Scientist: This site on a nuclear transport factor 2 family protein from Phaeobacter piscinae mixes acidic and basic side chains with greasy ones and exposed backbone. How can a minibinder cover the greasy parts while satisfying the polar ones?

The target is: MTNTELVRTWLKAVWEKGDLDAIDRLLSPTVILVGVSSPYLEPGVSHRDVAEALQNLLGPRRISITHIIEQGFWVSARVVFHLKKTSNGREFDAPAQLLARVENDKFAEFYSTMDYLEIVQNLGLVPEDAFYVLLTKHKLVWV

The starting 94-residue binder is: SKKAERKHSQLQYAALAQTARNIDEEDANDNQREFLREFEELRKLYYKIIEDPDPSDEEWDEFRERVEALIKKMRGAIKWQKEGDPNDVYPYKF

Modelled complex:
Amino acid sequence: MTNTELVRTWLKAVWEKGDLDAIDRLLSPTVILVGVSSPYLEPGVSHRDVAEALQNLLGPRRISITHIIEQGFWVSARVVFHLKKTSNGREFDAPAQLLARVENDKFAEFYSTMDYLEIVQNLGLVPEDAFYVLLTKHKLVWV
Amino acid sequence: SKKAERKHSQLQYAALAQTARNIDEEDANDNQREFLREFEELRKLYYKIIEDPDPSDEEWDEFRERVEALIKKMRGAIKWQKEGDPNDVYPYKF
Repeated sequence: MTNTELVRTWLKAVWEKGDLDAIDRLLSPTVILVGVSSPYLEPGVSHRDVAEALQNLLGPRRISITHIIEQGFWVSARVVFHLKKTSNGREFDAPAQLLARVENDKFAEFYSTMDYLEIVQNLGLVPEDAFYVLLTKHKLVWV
Repeated sequence: SKKAERKHSQLQYAALAQTARNIDEEDANDNQREFLREFEELRKLYYKIIEDPDPSDEEWDEFRERVEALIKKMRGAIKWQKEGDPNDVYPYKF
């Protein structure tokens, strides 16, 4: 399996189909994984647990790879999550980026980012203008 | 199920732990200091549960209730504020 094919397999199995067991098959036991799961996890809470929670938040989805580049053991991809608003079922797109290093047909390093603020605004979980409120010098504070 | 409910409580705990790590103790206000104190008690309860080979349903129920109560208290202590005007605060909407 090529390194690019491994990234396609990861996206399809874990993130499109919700096969959480694929996480254990495709990640090295010593993987450096940086993204929404954070490397500072709590005892009893795993990357699999956080991935499941995120998938429940995102709901049904399809994933497209718009760009993918491989050099040596590294793969970089621009990805689009095709999501649906919970309120009316209308589709919206959320871009994501990943950078992964493959070793022995498993991911040894995996870095990912996504515009979570745009996603939660489109899902109706925060007001659509939340970011623009911050730009007008308002912030959420402890009082 | 109880298993799913407990995993949800654990995820909520993990979010509270991240909140606690982001509070700068040297600049903390009264509500932040109270949050940190309550979180430390919650952390002790959580570690007791996860280190126990057979924790009771009552311990898990207490944990869930404490997690939910701390989240509620935190929400009441977080407001929108206009920067540079500490008296111009309004409710955090969800």

Colleague: The structures and binding effects here are all inferred by computation, not observed. The binder's first helix lies along target E42 to V50, its strand pairs with target K139 to V141, and several of its side chains surround target W142. Each trial adds mutations to the parent, the best design so far.

Scientist: So if I introduce I78W+K82R+E83Y, does predicted binding go down?

Colleague: No, it holds steady, and the parent stays. W78 adds target V141 to its contacts, R82 still rests on target H138, and Y83 reaches that histidine too. The extra contact brings no evident benefit.

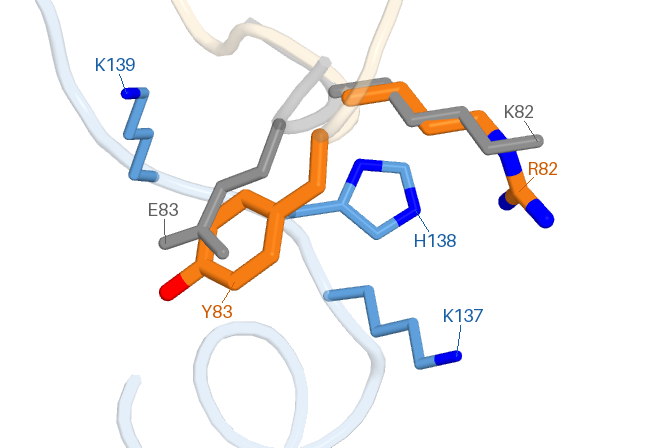
E83Y and K82R beside target K137, H138 and K139, with old side chains gray, new ones orange and target residues blue. Each close-up shows one of several predicted models, with close polar atoms joined by dashes; a bond that most other predictions lack is treated as absent in the text.

Scientist: Is L11A+I23L+K82F predicted to bind more tightly or more loosely than the parent?

Colleague: More loosely. Binder L11 covers target D49 and V50, whereas alanine only grazes target A53. L23 keeps target W142 and F82 adds target K137, but binder K7 loses a hydrogen bond. A weakened first-helix contact is a plausible cause.

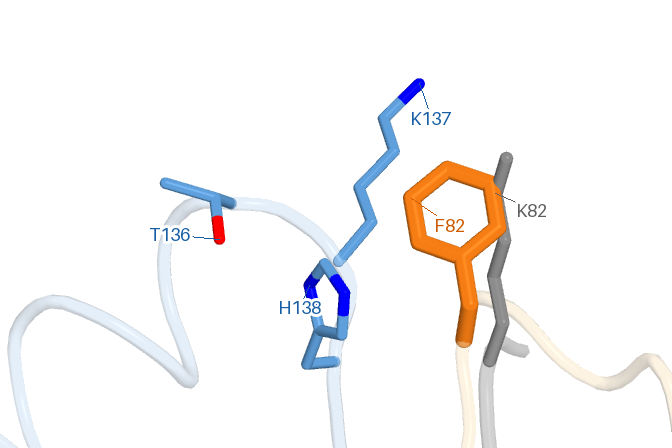
K82F beside target T136, K137 and H138.

Scientist: What happens to binding with K7P+I23Y+Q32V?

Colleague: It likely goes down. Binder K7 forms a salt bridge with target D49 and a hydrogen bond to the backbone of target G44. Proline makes neither and may distort the helix. Y23 and V32 both still touch target W142.

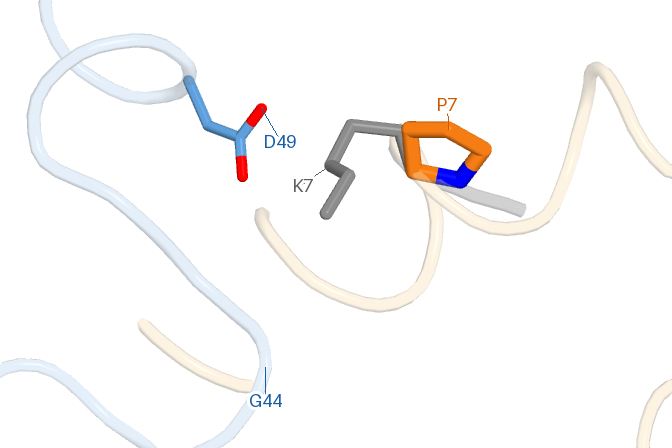
K7P near target G44 and D49.

Scientist: Is binding diminished with Y13F+Q32M+A77L?

Colleague: No, it is predicted to be undiminished, though no better, so the parent stays. F13 lies against target E42 as tyrosine does, and M32 and L77 remain against target W142. Greasier side chains seem tolerated here.

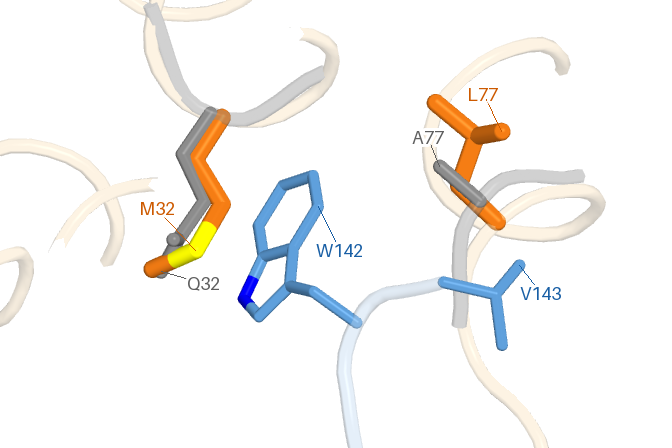
A77L and Q32M beside target W142 and V143.

Scientist: If I introduce A14K+F35W+W80I, does binding go down?

Colleague: No, it holds steady in the prediction, and we keep the parent. K14 reaches out of the first helix to hydrogen-bond with target S37 and the S38 backbone, while W35 stays on target W142. I80 retains only target H138, giving up tryptophan's spread over V133, L134, K139 and L140. Gains and losses may cancel.

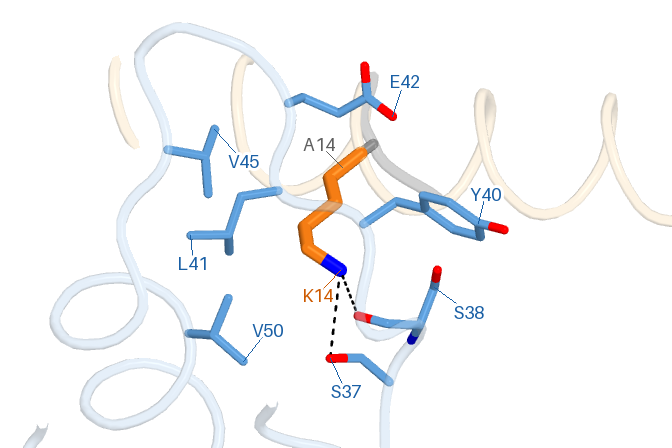
A14K among target S37, S38, L41, E42 and V50.

Scientist: Would A17E+Q32W+K79E bind more tightly or more loosely?

Colleague: Far more loosely, by prediction. No reliable bound arrangement emerges, so the contacts cannot explain it. Binder A17 sits against target E42, where another acid could be repelled. Tryptophan might also crowd target W142, and E79 reverses a charge beside target V143.

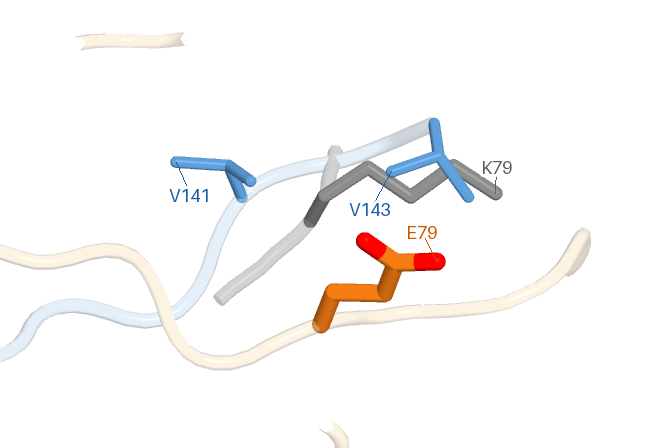
K79E near target V141 and V143.

Scientist: What happens with A14S+A77Q+K82R?

Colleague: Binding likely goes up, and this becomes the parent. At the end of the third helix, Q77 replaces alanine's simple contact with a hydrogen bond to target W142, keeping the backbone bond to target V143. S14 keeps target E42 but leaves V45, and R82 stays on target H138. The new bond may help, but the three mutations share the credit.

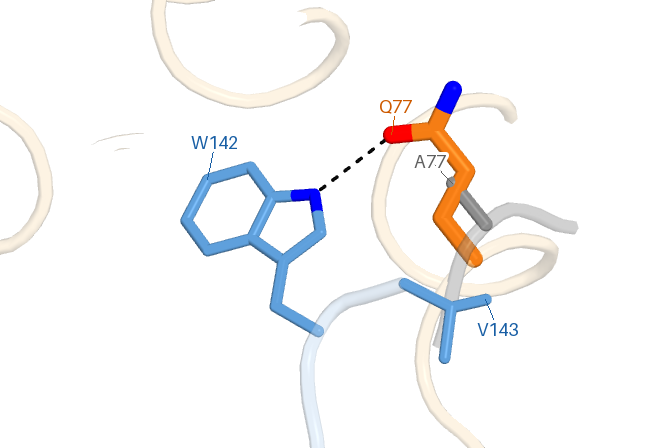
A77Q beside target W142 and V143.

Scientist: Does I78W+Q81R+E83Y diminish binding?

Colleague: No, predicted binding is enhanced, and we carry all three forward. W78 covers target L140 and W142, and R81 keeps the strand pairing with target K139. Y83 spreads over target K137, H138 and K139, where glutamate touches only K137. I78W and E83Y also appear in the neutral first trial, so Q81R or the changed parent may matter.

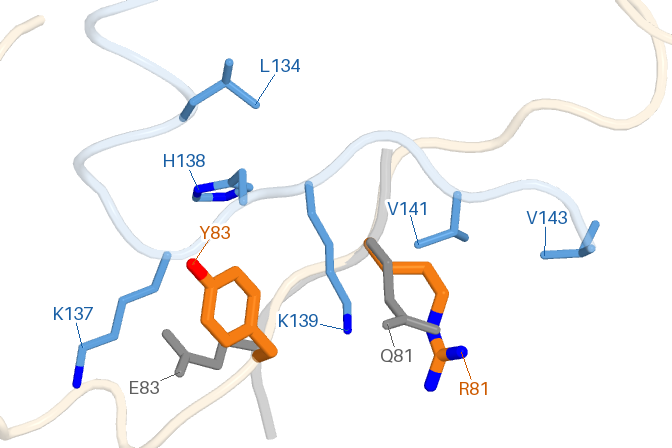
Q81R and E83Y beside target K137, H138, K139 and V141.

Scientist: If I introduce K7L+Q77M+R81L, does predicted binding fall?

Colleague: Yes, it drops sharply. L7 touches target D49 but loses lysine's salt bridge and hydrogen bond. M77 rests on target W142 without glutamine's side-chain bond, while L81 keeps arginine's contacts. Hydrophobic contact seems a poor exchange for these polar interactions.

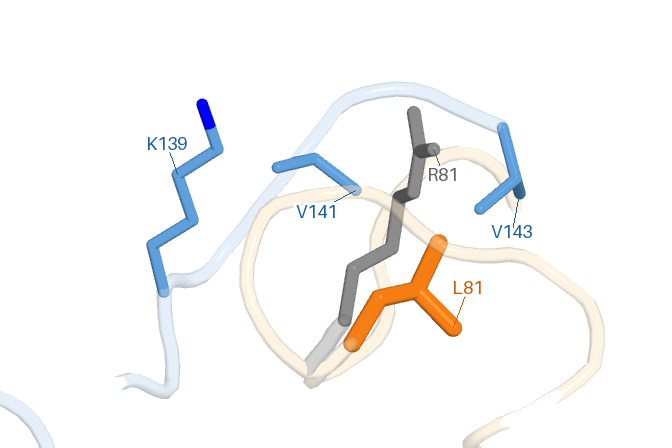
R81L beside target K139, V141 and V143.

Scientist: Is N31L+F35Y+D85H a tighter or a looser binder?

Colleague: Much looser, according to the prediction. Binder N31 hydrogen-bonds to the backbone of V143, the target's last residue, which leucine's side chain cannot do. H85 loses the backbone bond that D85 makes to target K137, while Y35 stays on target W142. Either lost bond could contribute.

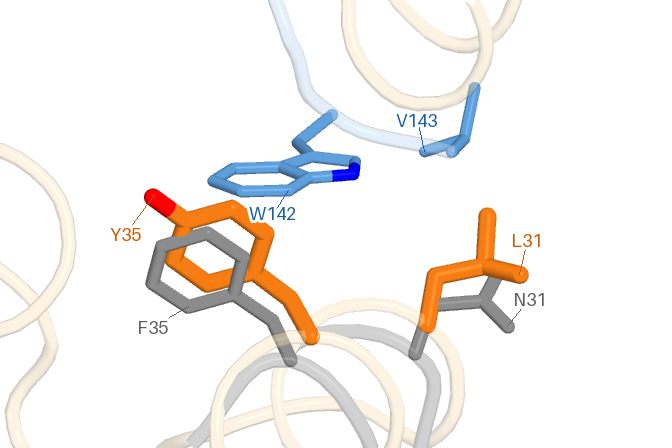
N31L and F35Y beside target W142 and V143.

Scientist: What does Q18V+R82E+Y83E do to binding?

Colleague: It likely goes down. V18 gains target P39 and Y40, and E82 stays on target H138, but E83 gives up tyrosine's contact with target H138 and K139. Despite the nearby lysines, neither acid forms a salt bridge, so covering this patch may matter more than complementing its charge.

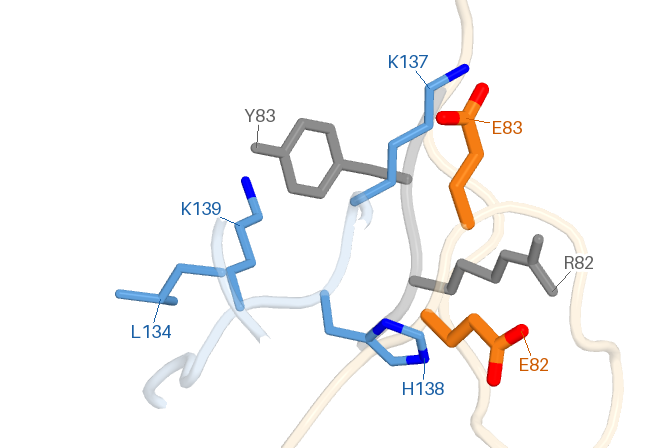
Y83E and R82E beside target K137, H138 and K139.

Scientist: Is binding diminished with N31R+Q77A+K79R?

Colleague: Yes, the prediction has it greatly diminished. R31 still bonds to the backbone of target V143, and R79 preserves the strand pairing. The clear loss is the hydrogen bond from binder Q77 to target W142, though the bulk of two arginines could also contribute.

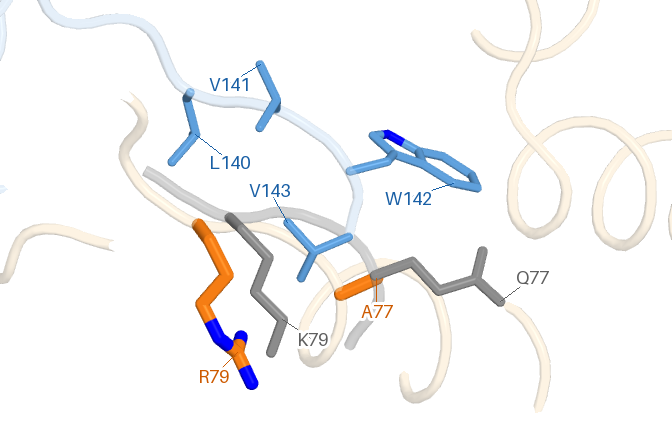
K79R and Q77A beside target L140 through V143.

Scientist: If I introduce Q10I+Y47V+R81W, does binding go down?

Colleague: Yes, a steep drop is predicted. I10 cannot make glutamine's hydrogen bond to the backbone of target G44, and binder K7 loses its bond there too. V47 falls short of target P43, which tyrosine reaches. W81 adds contact with target K139, apparently too little to compensate.

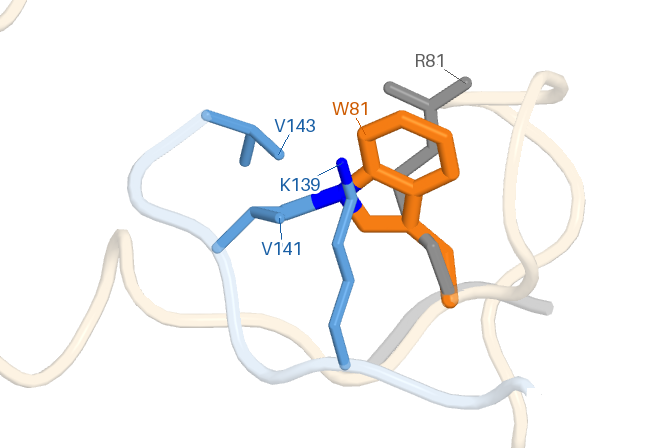
R81W beside target K139, V141 and V143.

Scientist: Does Y13H+Q32F+M74Q bind more tightly or more loosely than the parent?

Colleague: Far more loosely, as modelled. H13 still meets target E42, and F32 and Q74 still meet target W142, so their contacts explain little. However, binder Q77 loses its hydrogen bond to that tryptophan, hinting that the pocket around it is disturbed.

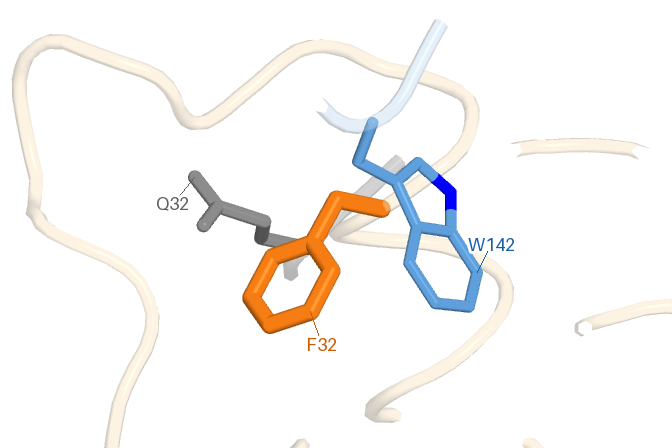
Q32F beside target W142.

Scientist: What happens to binding with K7R+Q77L+Y83D?

Colleague: It likely goes down a long way. R7 moves its salt bridge from target D49 to E52 and loses the bond to G44. L77 gives up the hydrogen bond to target W142, and D83 trades tyrosine's broad contact for a salt bridge with target K139. Leucine at 77 is tolerated in place of alanine earlier, so it may simply lack glutamine's advantage.

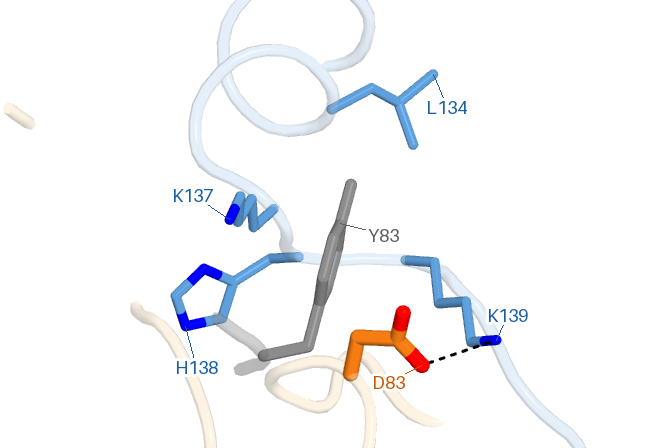
Y83D beside target K137, H138 and K139.

Scientist: Is binding diminished with D30P+V67L+R75L?

Colleague: No, it is predicted to be enhanced, making this the parent. None of these positions holds a lasting contact with the target, before or after, though binder W80 regains target V133. Proline near the start of the second helix and leucines in the third might steady the fold, but that is conjecture.

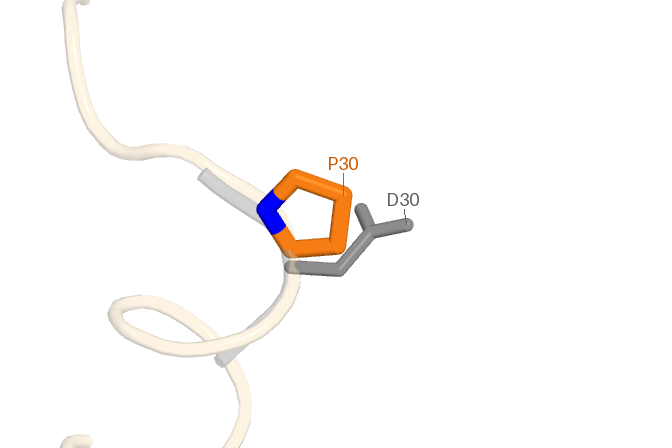
D30P, with no target residue close enough to be drawn.

Scientist: If I introduce I23L+F35V+Y46L, does binding go down?

Colleague: Yes, it drops in the prediction. L46 loses tyrosine's hydrogen bond to the backbone of target P43. L23 and V35 both still touch target W142, although valine offers it less surface than phenylalanine. Either loss could matter.

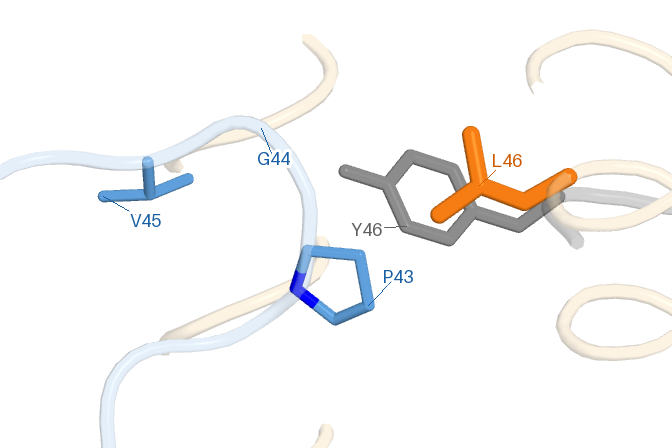
Y46L near target P43, G44 and V45.

Scientist: Which design comes out best overall?

Colleague: The one carrying A14S+A77Q+K82R, I78W+Q81R+E83Y and D30P+V67L+R75L. It is predicted to bind far better than the start, with a confidently modelled interface.

Its sequence is: SKKAERKHSQLQYSALAQTARNIDEEDANPNQREFLREFEELRKLYYKIIEDPDPSDEEWDEFRERLEALIKKMLGQWKWRRYGDPNDVYPYKF

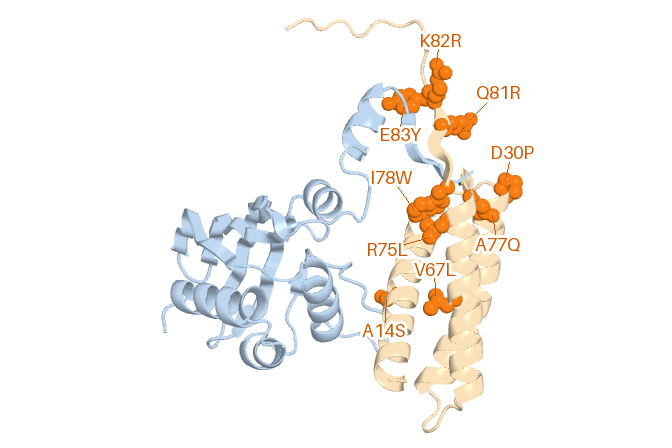
The final complex, with the target pale blue, the binder pale orange and side chains that differ from the start as orange spheres.

Scientist: So what does this target want from a binder?

Colleague: Mutations come in groups, so single-residue preferences are inferences. Along target E42 to V50, the predictions favor polar partners backed by hydrophobic contact: binder K7 for target D49, R21 for E42, Q10 and Y46 for the exposed backbone, and L11 and Y47 against V50 and P43.

Around target W142, they favor a pocket lined by binder I23, F35, M74 and W78, with Q77 hydrogen-bonding to the tryptophan and N31 to the backbone of target V143. Along target K137 to V141, they favor backbone pairing through binder K79, R81 and Y83, with tyrosine's ring covering the basic patch.

They disfavor replacing K7, swapping hydrogen-bonding side chains at binder positions 10, 31, 46 and 77 for greasy ones, and returning an acid to 83. More tentatively, they argue against an acid at 17 or 79 and a large aromatic at 32.